# A nanobody interface with an HPr domain-containing protein

The target is an HPr domain-containing protein from Eubacteriales.

Target sequence: MISVKIRIDSVDKVKKFSSIITKENLNCELVEGVYILDAKSIMGIFSLDLTKPIQLNIHSDDKEILNKLQDFIVNE

Starting nanobody (numbered sequentially, not by an antibody scheme): QLQLVESGGGLVQAGGSMRLSCAASGSISSYLFGWHRQAPGKQRELVAAIYSGKALYDDSVKGRFTISRDNTKNTVYLQMNSLKVEDTAVYYCARFTYDSNDPDYWGQGTQVTVSS

Computed backbone of the complex, before any changes:
Amino acid sequence: MISVKIRIDSVDKVKKFSSIITKENLNCELVEGVYILDAKSIMGIFSLDLTKPIQLNIHSDDKEILNKLQDFIVNE
Amino acid sequence: QLQLVESGGGLVQAGGSMRLSCAASGSISSYLFGWHRQAPGKQRELVAAIYSGKALYDDSVKGRFTISRDNTKNTVYLQMNSLKVEDTAVYYCARFTYDSNDPDYWGQGTQVTVSS
Repeated sequence: MISVKIRIDSVDKVKKFSSIITKENLNCELVEGVYILDAKSIMGIFSLDLTKPIQLNIHSDDKEILNKLQDFIVNE
Repeated sequence: QLQLVESGGGLVQAGGSMRLSCAASGSISSYLFGWHRQAPGKQRELVAAIYSGKALYDDSVKGRFTISRDNTKNTVYLQMNSLKVEDTAVYYCARFTYDSNDPDYWGQGTQVTVSS
């Protein structure tokens, strides 16, 4: 399982992120406190506080997927 | 059966302001609503969304547009300030469901034309 922090703080970023997740058919989830949400659900994404970095858990060992998500990944 | 009816569009000079309304025939309080726009020859694009008191915007409209809602009137609003010619489009109100990334109800649209 790969875990990273992402920032998707605009409608455009949410749409691009969602498109990548769907196109690659990734099994991943977003974590906010006790809430764990399927990253493919756009209504679920909009229920989160998108002004802050959000933890993304990717259920894959293929680290090449991080290259496709690099525009959203934050190191802080 | 939910019905969504947009109103408030028209002609406005660049730099001007306009407020769109989306009247729903039923409760809006538990749903994600979005304002989309479609410019001539382009695809419909989501520009603002509101869910549970939280709003999110496309970068092209951030700081100029404000989405809001009044649950007692079952109405969603889009306040558009500092309008630009590139904001010219048909604006659609739409509702999302949890289990689909596409809206399940759309309004008929209202034309906004920004003249230079």

All structures and outcomes here are computed predictions, and none has been checked by experiment.

## The hydrophobic patch around target Phe46

Step 1. Would L32Y+Y51N hurt the binder's grip on the target?

Result: Yes, predicted binding is far weaker. In the starting binder, Leu32 in CDR1 and Tyr51 in CDR2 both rest against target Met43 and Phe46, and Tyr51 also meets target Ser47. The variant cannot be placed reliably, so crowding by tyrosine and loss of nonpolar surface with asparagine are only possible explanations. The starting sequence remains the working design.

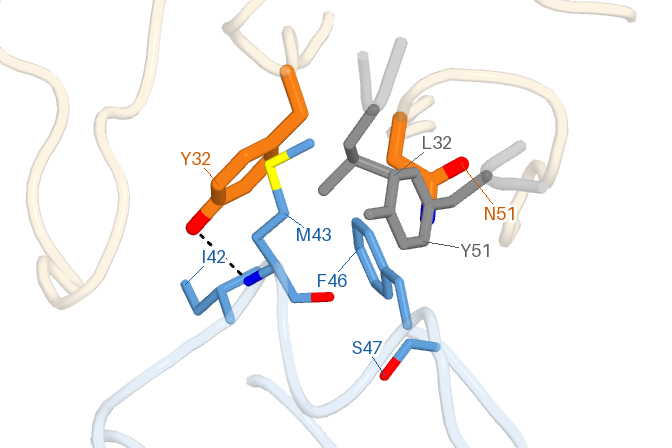
L32Y+Y51N near target Met43, Phe46 and Ser47, with old side chains gray, new ones orange and target residues blue. In every panel, a dashed line is a polar contact in that particular model; the text counts only contacts that most of the models share.

Step 2. Does Y51L+Y98K weaken or strengthen association with the target?

Result: It is predicted to do neither. Binder Leu51 keeps target Phe46 and Ser47 but loses Met43, while Lys98 only grazes the target Met43 that Tyr98 lay against. Binder Lys54 gains contact with target Ser47, perhaps compensating. Neither aromatic ring appears essential, but the pair is not kept.

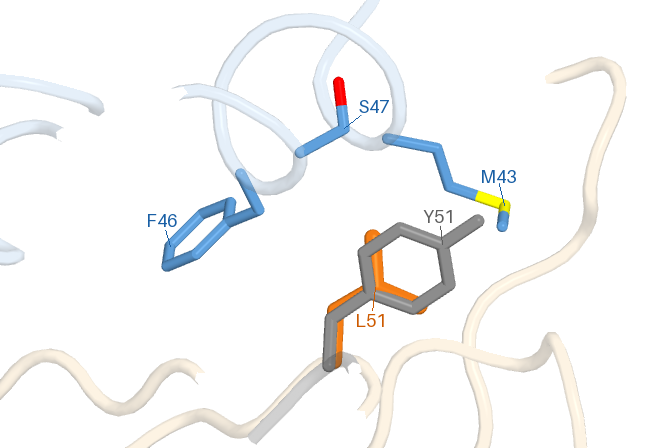
Y51L beside target Met43, Phe46 and Ser47.

Step 3. Does L32W+L56Q disrupt the binder's association with the target?

Result: Yes, the predicted disruption is severe, and both substitutions are dropped. Binder Leu56 spans target Asp9, Ser10, Val11, Phe46 and Leu50. No dependable structure emerges for the variant, but polar glutamine probably suits this largely hydrophobic site poorly, and tryptophan may be too bulky to replace binder Leu32.

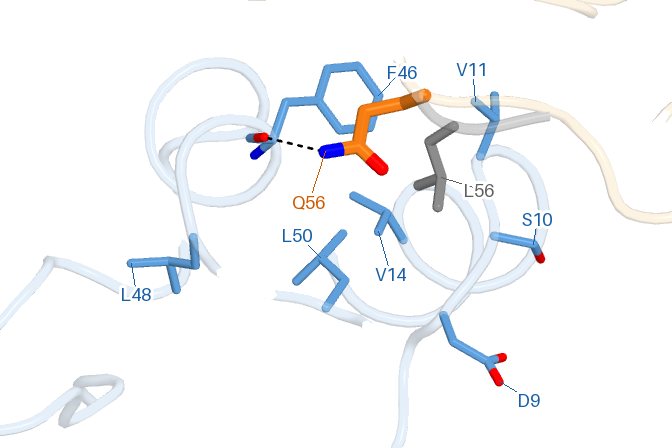
L56Q among target Val11, Val14, Phe46 and Leu50.

Step 4. After A49I+N101S, does binding go down?

Result: Yes, predicted binding falls, so the working design stands. Binder Ala49 sits against target Phe46, while Asn101 touches target Ile42 and hydrogen-bonds to the target backbone at Lys40 and Ile42. The new arrangement is uncertain. Isoleucine may need too much room, or serine may be too short to make those bonds.

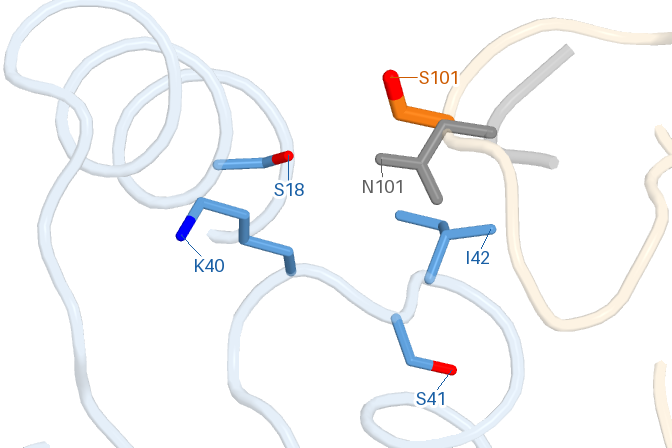
N101S near target Lys40, Ser41 and Ile42.

Step 5. Would L56F+S100M loosen the binder's hold?

Result: Yes, weaker binding is expected, and the pair is set aside. Binder Ser100 only brushes target Ile42, whereas Leu56 lies across target Val11, Phe46 and Leu50. A rigid ring might fit there less well despite being hydrophobic, though the variant has no trustworthy geometry to confirm this.

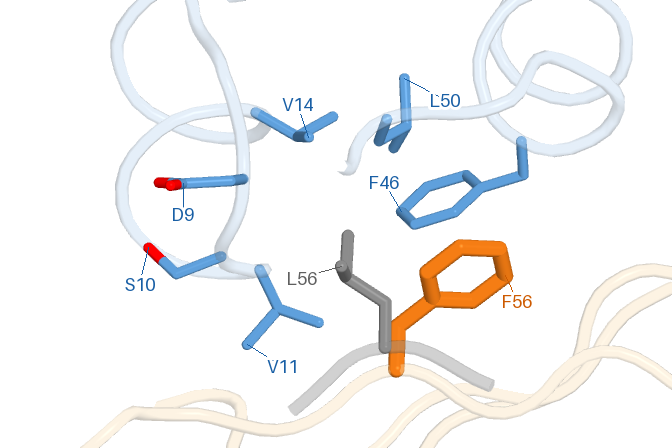
L56F beside target Val11, Phe46 and Leu50.

Step 6. Does L32I+Y51F weaken or strengthen the association?

Result: It weakens the predicted association and is discarded. Both binder positions face target Met43 and Phe46 in the working design. Isoleucine moves a branch closer to the backbone, and phenylalanine removes a hydroxyl. Even these modest changes leave the binder's placement unresolved, so neither can be singled out.

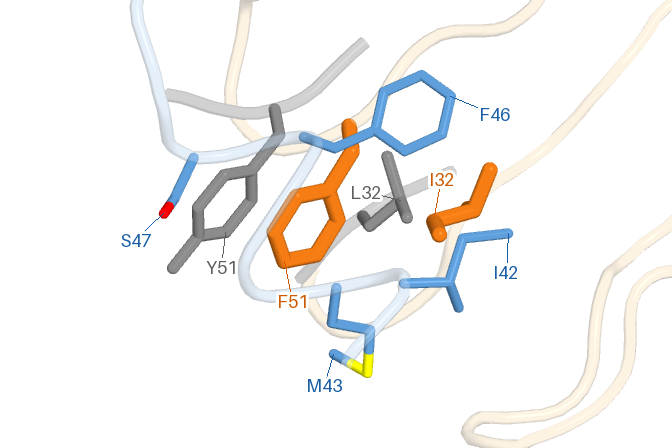
L32I+Y51F near target Met43, Phe46 and Ser47.

## CDR2 and CDR3 at the edges of the patch

Step 7. Does L32I+D58E+N101Q disrupt the association?

Result: Yes, modelled binding declines, and nothing is kept. Binder Ile32 retains target Met43 and Phe46 and adds Ile42. Binder Glu58 avoids the close approach that Asp58 made to the like-charged target Asp12. However, binder Gln101 leaves target Lys40 and Ile42 to hydrogen-bond with Ser18 and Thr22, possibly a poor exchange.

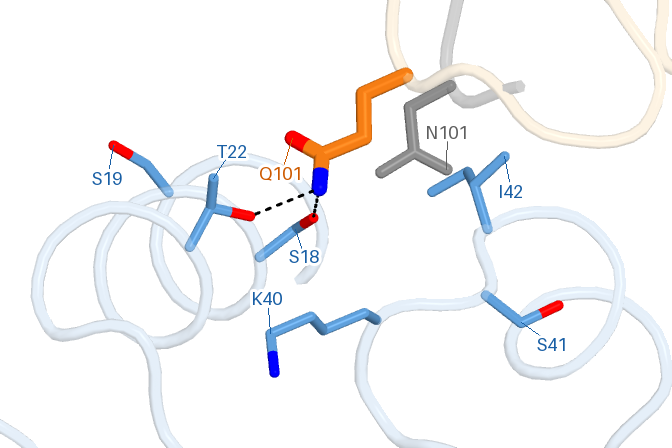
N101Q with target Ser18, Thr22, Lys40 and Ile42.

Step 8. After K54R+T97K, does binding drop?

Result: No, predicted binding rises, and both substitutions enter the working design. Binder Lys54 hydrogen-bonded to the backbone of target Ser47. Arg54, with its broader set of donors, also bonds to the backbone of target Leu48 and lies along Ser47 to Asp49.

Binder Lys97, like the threonine before it, hardly meets target Met43, but nearby binder Asp99 gains a hydrogen bond to target Ser41. Binder Asp58 also no longer sits close to target Asp12. Arginine is a plausible contributor, although its effect is not isolated.

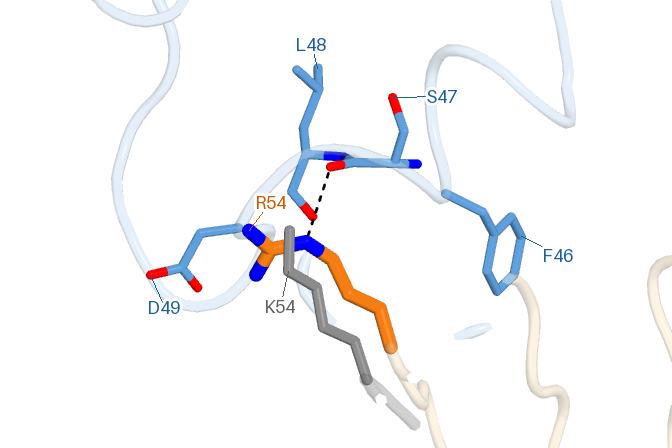
K54R alongside target Ser47, Leu48 and Asp49.

Step 9. Would D58I+Y98L+N101M hurt the binder's grip?

Result: No, it is predicted to improve it, and all three are carried forward. Binder Ile58 replaces an acid and settles against target Asp12, while Leu98 preserves the contact with target Met43. Binder Asn101 by now only rests on target Ile42, whereas Met101 also reaches target Val14 and Lys15. Wider nonpolar contact and less negative charge near the target's aspartate may both help.

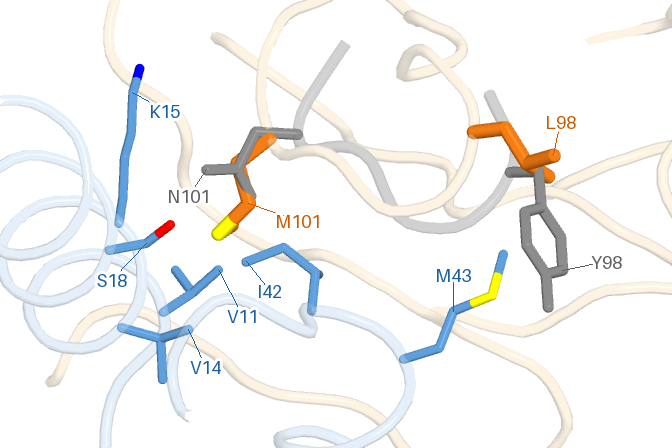
Y98L+N101M with target Val14, Lys15, Ile42 and Met43.

Step 10. Does S30M+I58R weaken or strengthen the association?

Result: Neither, as computed binding is about the same. Binder Arg58 forms a salt bridge with target Asp12 in place of isoleucine's packing, and binder residue 30 still only skims target Met43. The cost of pulling water away from the charges may offset their attraction. The working design is unchanged.

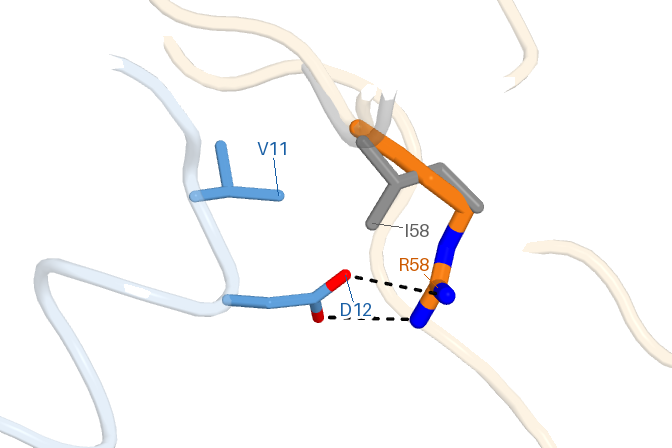
I58R beside target Val11 and Asp12.

Step 11. Does R54P+I58P disrupt the association?

Result: No, predicted association is essentially unaffected. Binder Pro54 touches target Asp49 but cannot donate arginine's hydrogen bonds, and binder residue 58 shifts from target Asp12 to Val11. A new backbone hydrogen bond between binder Gly53 and target Phe46 may make up for the losses. The prolines are not adopted.

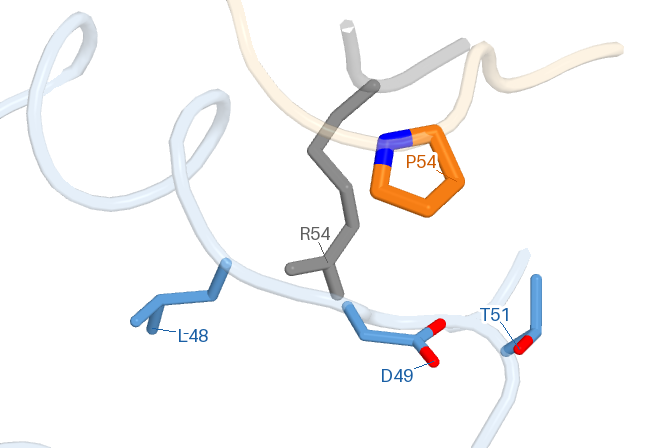
R54P near target Leu48, Asp49 and Thr51, with the old binder overlaid on the new pose.

Step 12. After R54M+S100I+M101V, does binding go down?

Result: Yes, predicted binding drops steeply, and the variant is rejected. Binder Met54 touches target Phe46 and Leu50 but gives up the backbone hydrogen bonds. Binder Val101 makes no lasting contact, and Ile100 remains marginal. Binder Asp99 also loses its hydrogen bonds to the backbone of target Ile42 and Met43. Loosening CDR2 and CDR3 together probably explains the size of the loss.

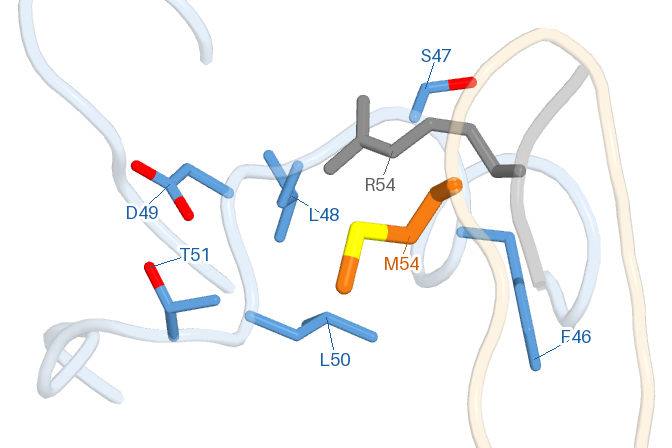
R54M with target Phe46, Ser47, Leu48 and Leu50.

## The binder face opposite target Val11, Met43 and Phe46

Step 13. Would S30W+A49I hurt the binder's hold?

Result: Yes, it is expected to weaken binding and is not retained. In the working design, Ala49 only lightly meets target Val11 and Phe46. Ile49 presses against that phenylalanine, while binder Trp30 stays peripheral. Binder Ile58 loses target Asp12 and Met101 loses target Val14, suggesting that the added bulk displaces useful contacts.

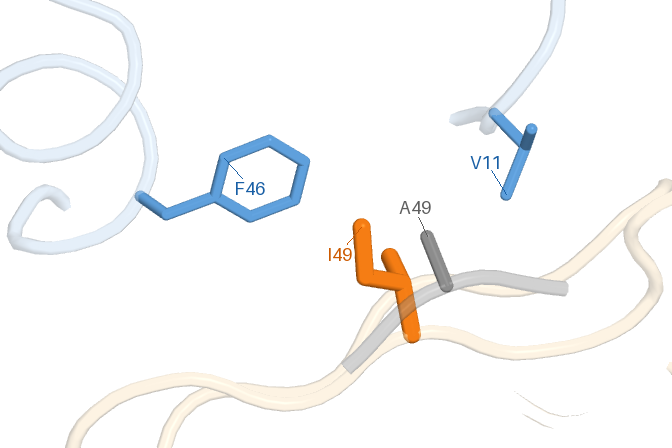
A49I facing target Val11 and Phe46.

Step 14. Does Y51R+L98Y weaken or strengthen the association?

Result: It weakens the modelled association, so the working design stays. Binder Arg51 still meets target Met43 and Phe46, and the restored Tyr98 still meets that methionine. The contacts do not explain the decline, although a charge against hydrophobic side chains could be costly.

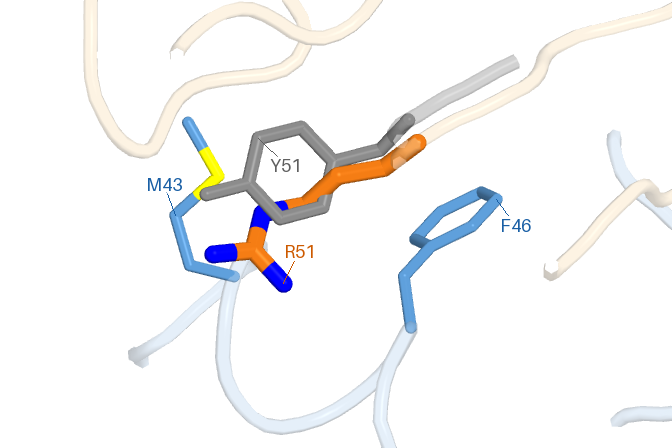
Y51R against target Met43 and Phe46.

Step 15. Does A49Y+I58N disrupt the association?

Result: Yes, predicted binding is much poorer, and both are dropped. Binder Tyr49 leans on target Val11 and Phe46, which alanine scarcely reached, while Asn58 loses isoleucine's packing against target Asp12. As in step 13, more contact at binder position 49 accompanies a worse outcome, which suggests limited room there.

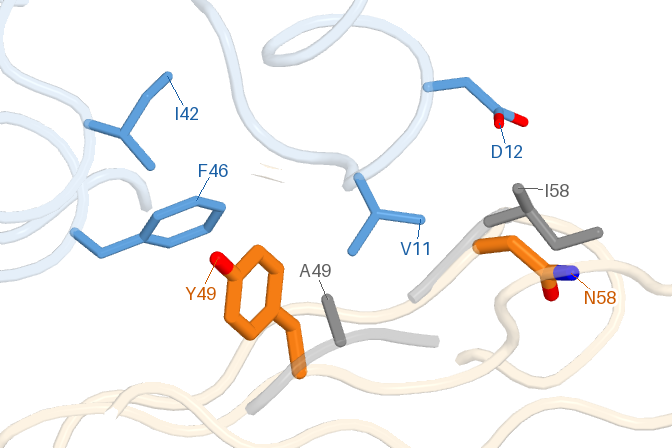
A49Y+I58N near target Val11, Asp12 and Phe46.

Step 16. After A49W+D99L, does binding fall?

Result: Yes, it is predicted to fall sharply, and the pair is discarded. Binder Asp99 contacts target Ser41 and Met43 and hydrogen-bonds to the backbone of target Ile42 and Met43. A leucine side chain cannot make those bonds, and tryptophan may overfill binder position 49. With no reliable model of this complex, both explanations remain tentative.

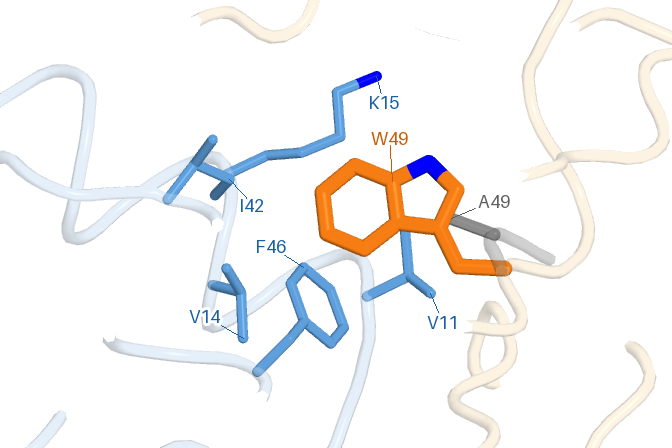
A49W among target Val11, Val14, Ile42 and Phe46.

Step 17. Would S30Y+Y51F hurt the binder's grip?

Result: No, binding is expected to hold steady. Binder Phe51 covers target Met43 and Phe46 as tyrosine did, so the hydroxyl seems dispensable here. Binder Tyr30, like serine, makes only glancing contact with target Met43. Neither substitution is kept.

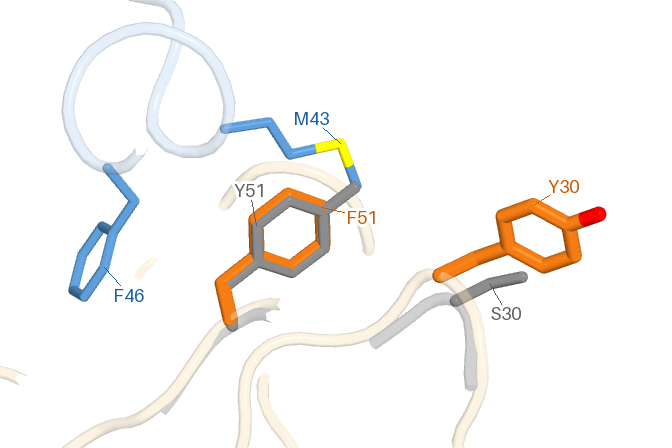
S30Y+Y51F beside target Met43 and Phe46.

Step 18. Does Y51L+S100T weaken or strengthen the association?

Result: It strengthens the predicted association, and both join the working design. Binder Leu51 keeps target Met43 and Phe46, Thr100 only brushes target Ile42, and Arg54 loses its hydrogen bond to target Ser47. These contacts offer no clear reason for the gain. Y51L was part of a neutral pair in step 2, so its partner or the surrounding sequence may matter.

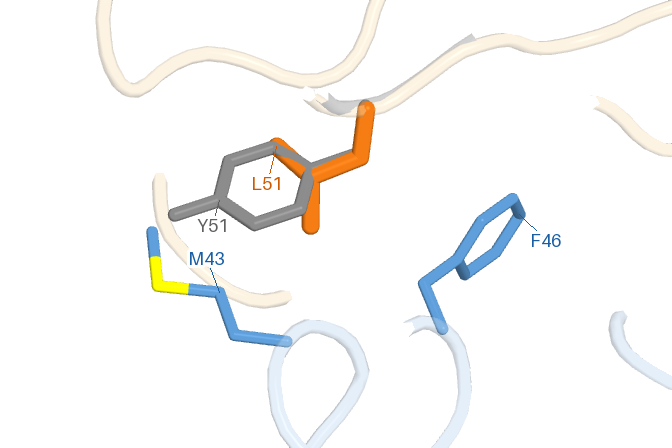
Y51L against target Met43 and Phe46.

Step 19. Does L51V+I58L+T100W disrupt the association?

Result: Yes, computed binding is far weaker, and none of the three is kept. Binder Val51 still reaches target Met43 and Phe46, though its shorter side chain may fit less snugly. Binder Leu58 largely slips off target Asp12, and Trp100 reaches target Thr22, perhaps shifting CDR3. Their effects cannot be separated.

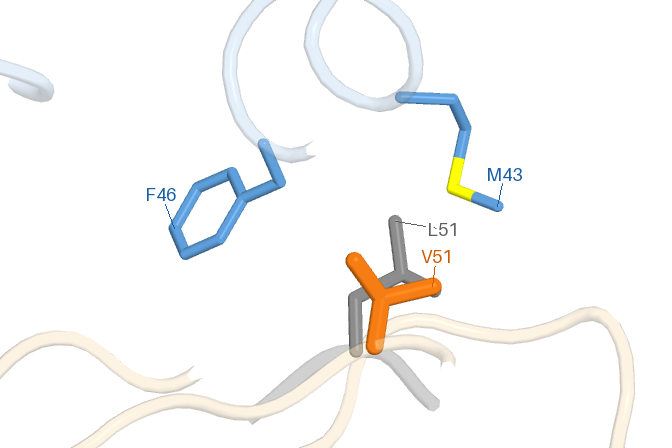
L51V beside target Met43 and Phe46.

## The whole interface

The best design comes from step 18 and carries Y51L+K54R+D58I+T97K+Y98L+S100T+N101M. It is predicted to bind far better than the starting nanobody, and its interface is modelled with confidence.

Final sequence: QLQLVESGGGLVQAGGSMRLSCAASGSISSYLFGWHRQAPGKQRELVAAILSGRALYIDSVKGRFTISRDNTKNTVYLQMNSLKVEDTAVYYCARFKLDTMDPDYWGQGTQVTVSS

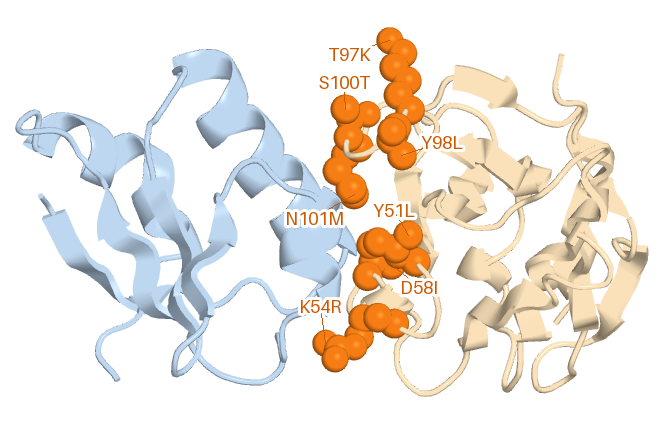
The final complex, with the target pale blue, the binder pale orange and side chains that differ from the start as orange spheres.

The predictions favor medium-sized hydrophobic side chains over the target's Val11, Met43 and Phe46, supplied by binder leucines 32, 46, 51, 56 and 98. Binder position 51 also accepts tyrosine or phenylalanine. At binder position 101, a long, flexible methionine extends the contact to target Val14, Lys15 and Ile42.

Around this patch, they favor hydrogen bonds to the target's backbone: binder Arg54 to Leu48, Asp99 to Ile42 and Met43, Lys62 to Asp9, and the main chain of Tyr57 to Val11. The arginine is not indispensable, since a variant with prolines at binder positions 54 and 58 holds level. Opposite target Asp12, isoleucine or arginine suits binder position 58, while binder position 30 adds little contact with any side chain tried.

The predictions disfavor enlarging binder Ala49, replacing Leu32, Leu56 or Asp99, shortening Met101, and putting asparagine, arginine or valine at position 51. Every substitution comes paired with at least one other, so these preferences are inferences, best supported where they recur, as at binder positions 32 and 49.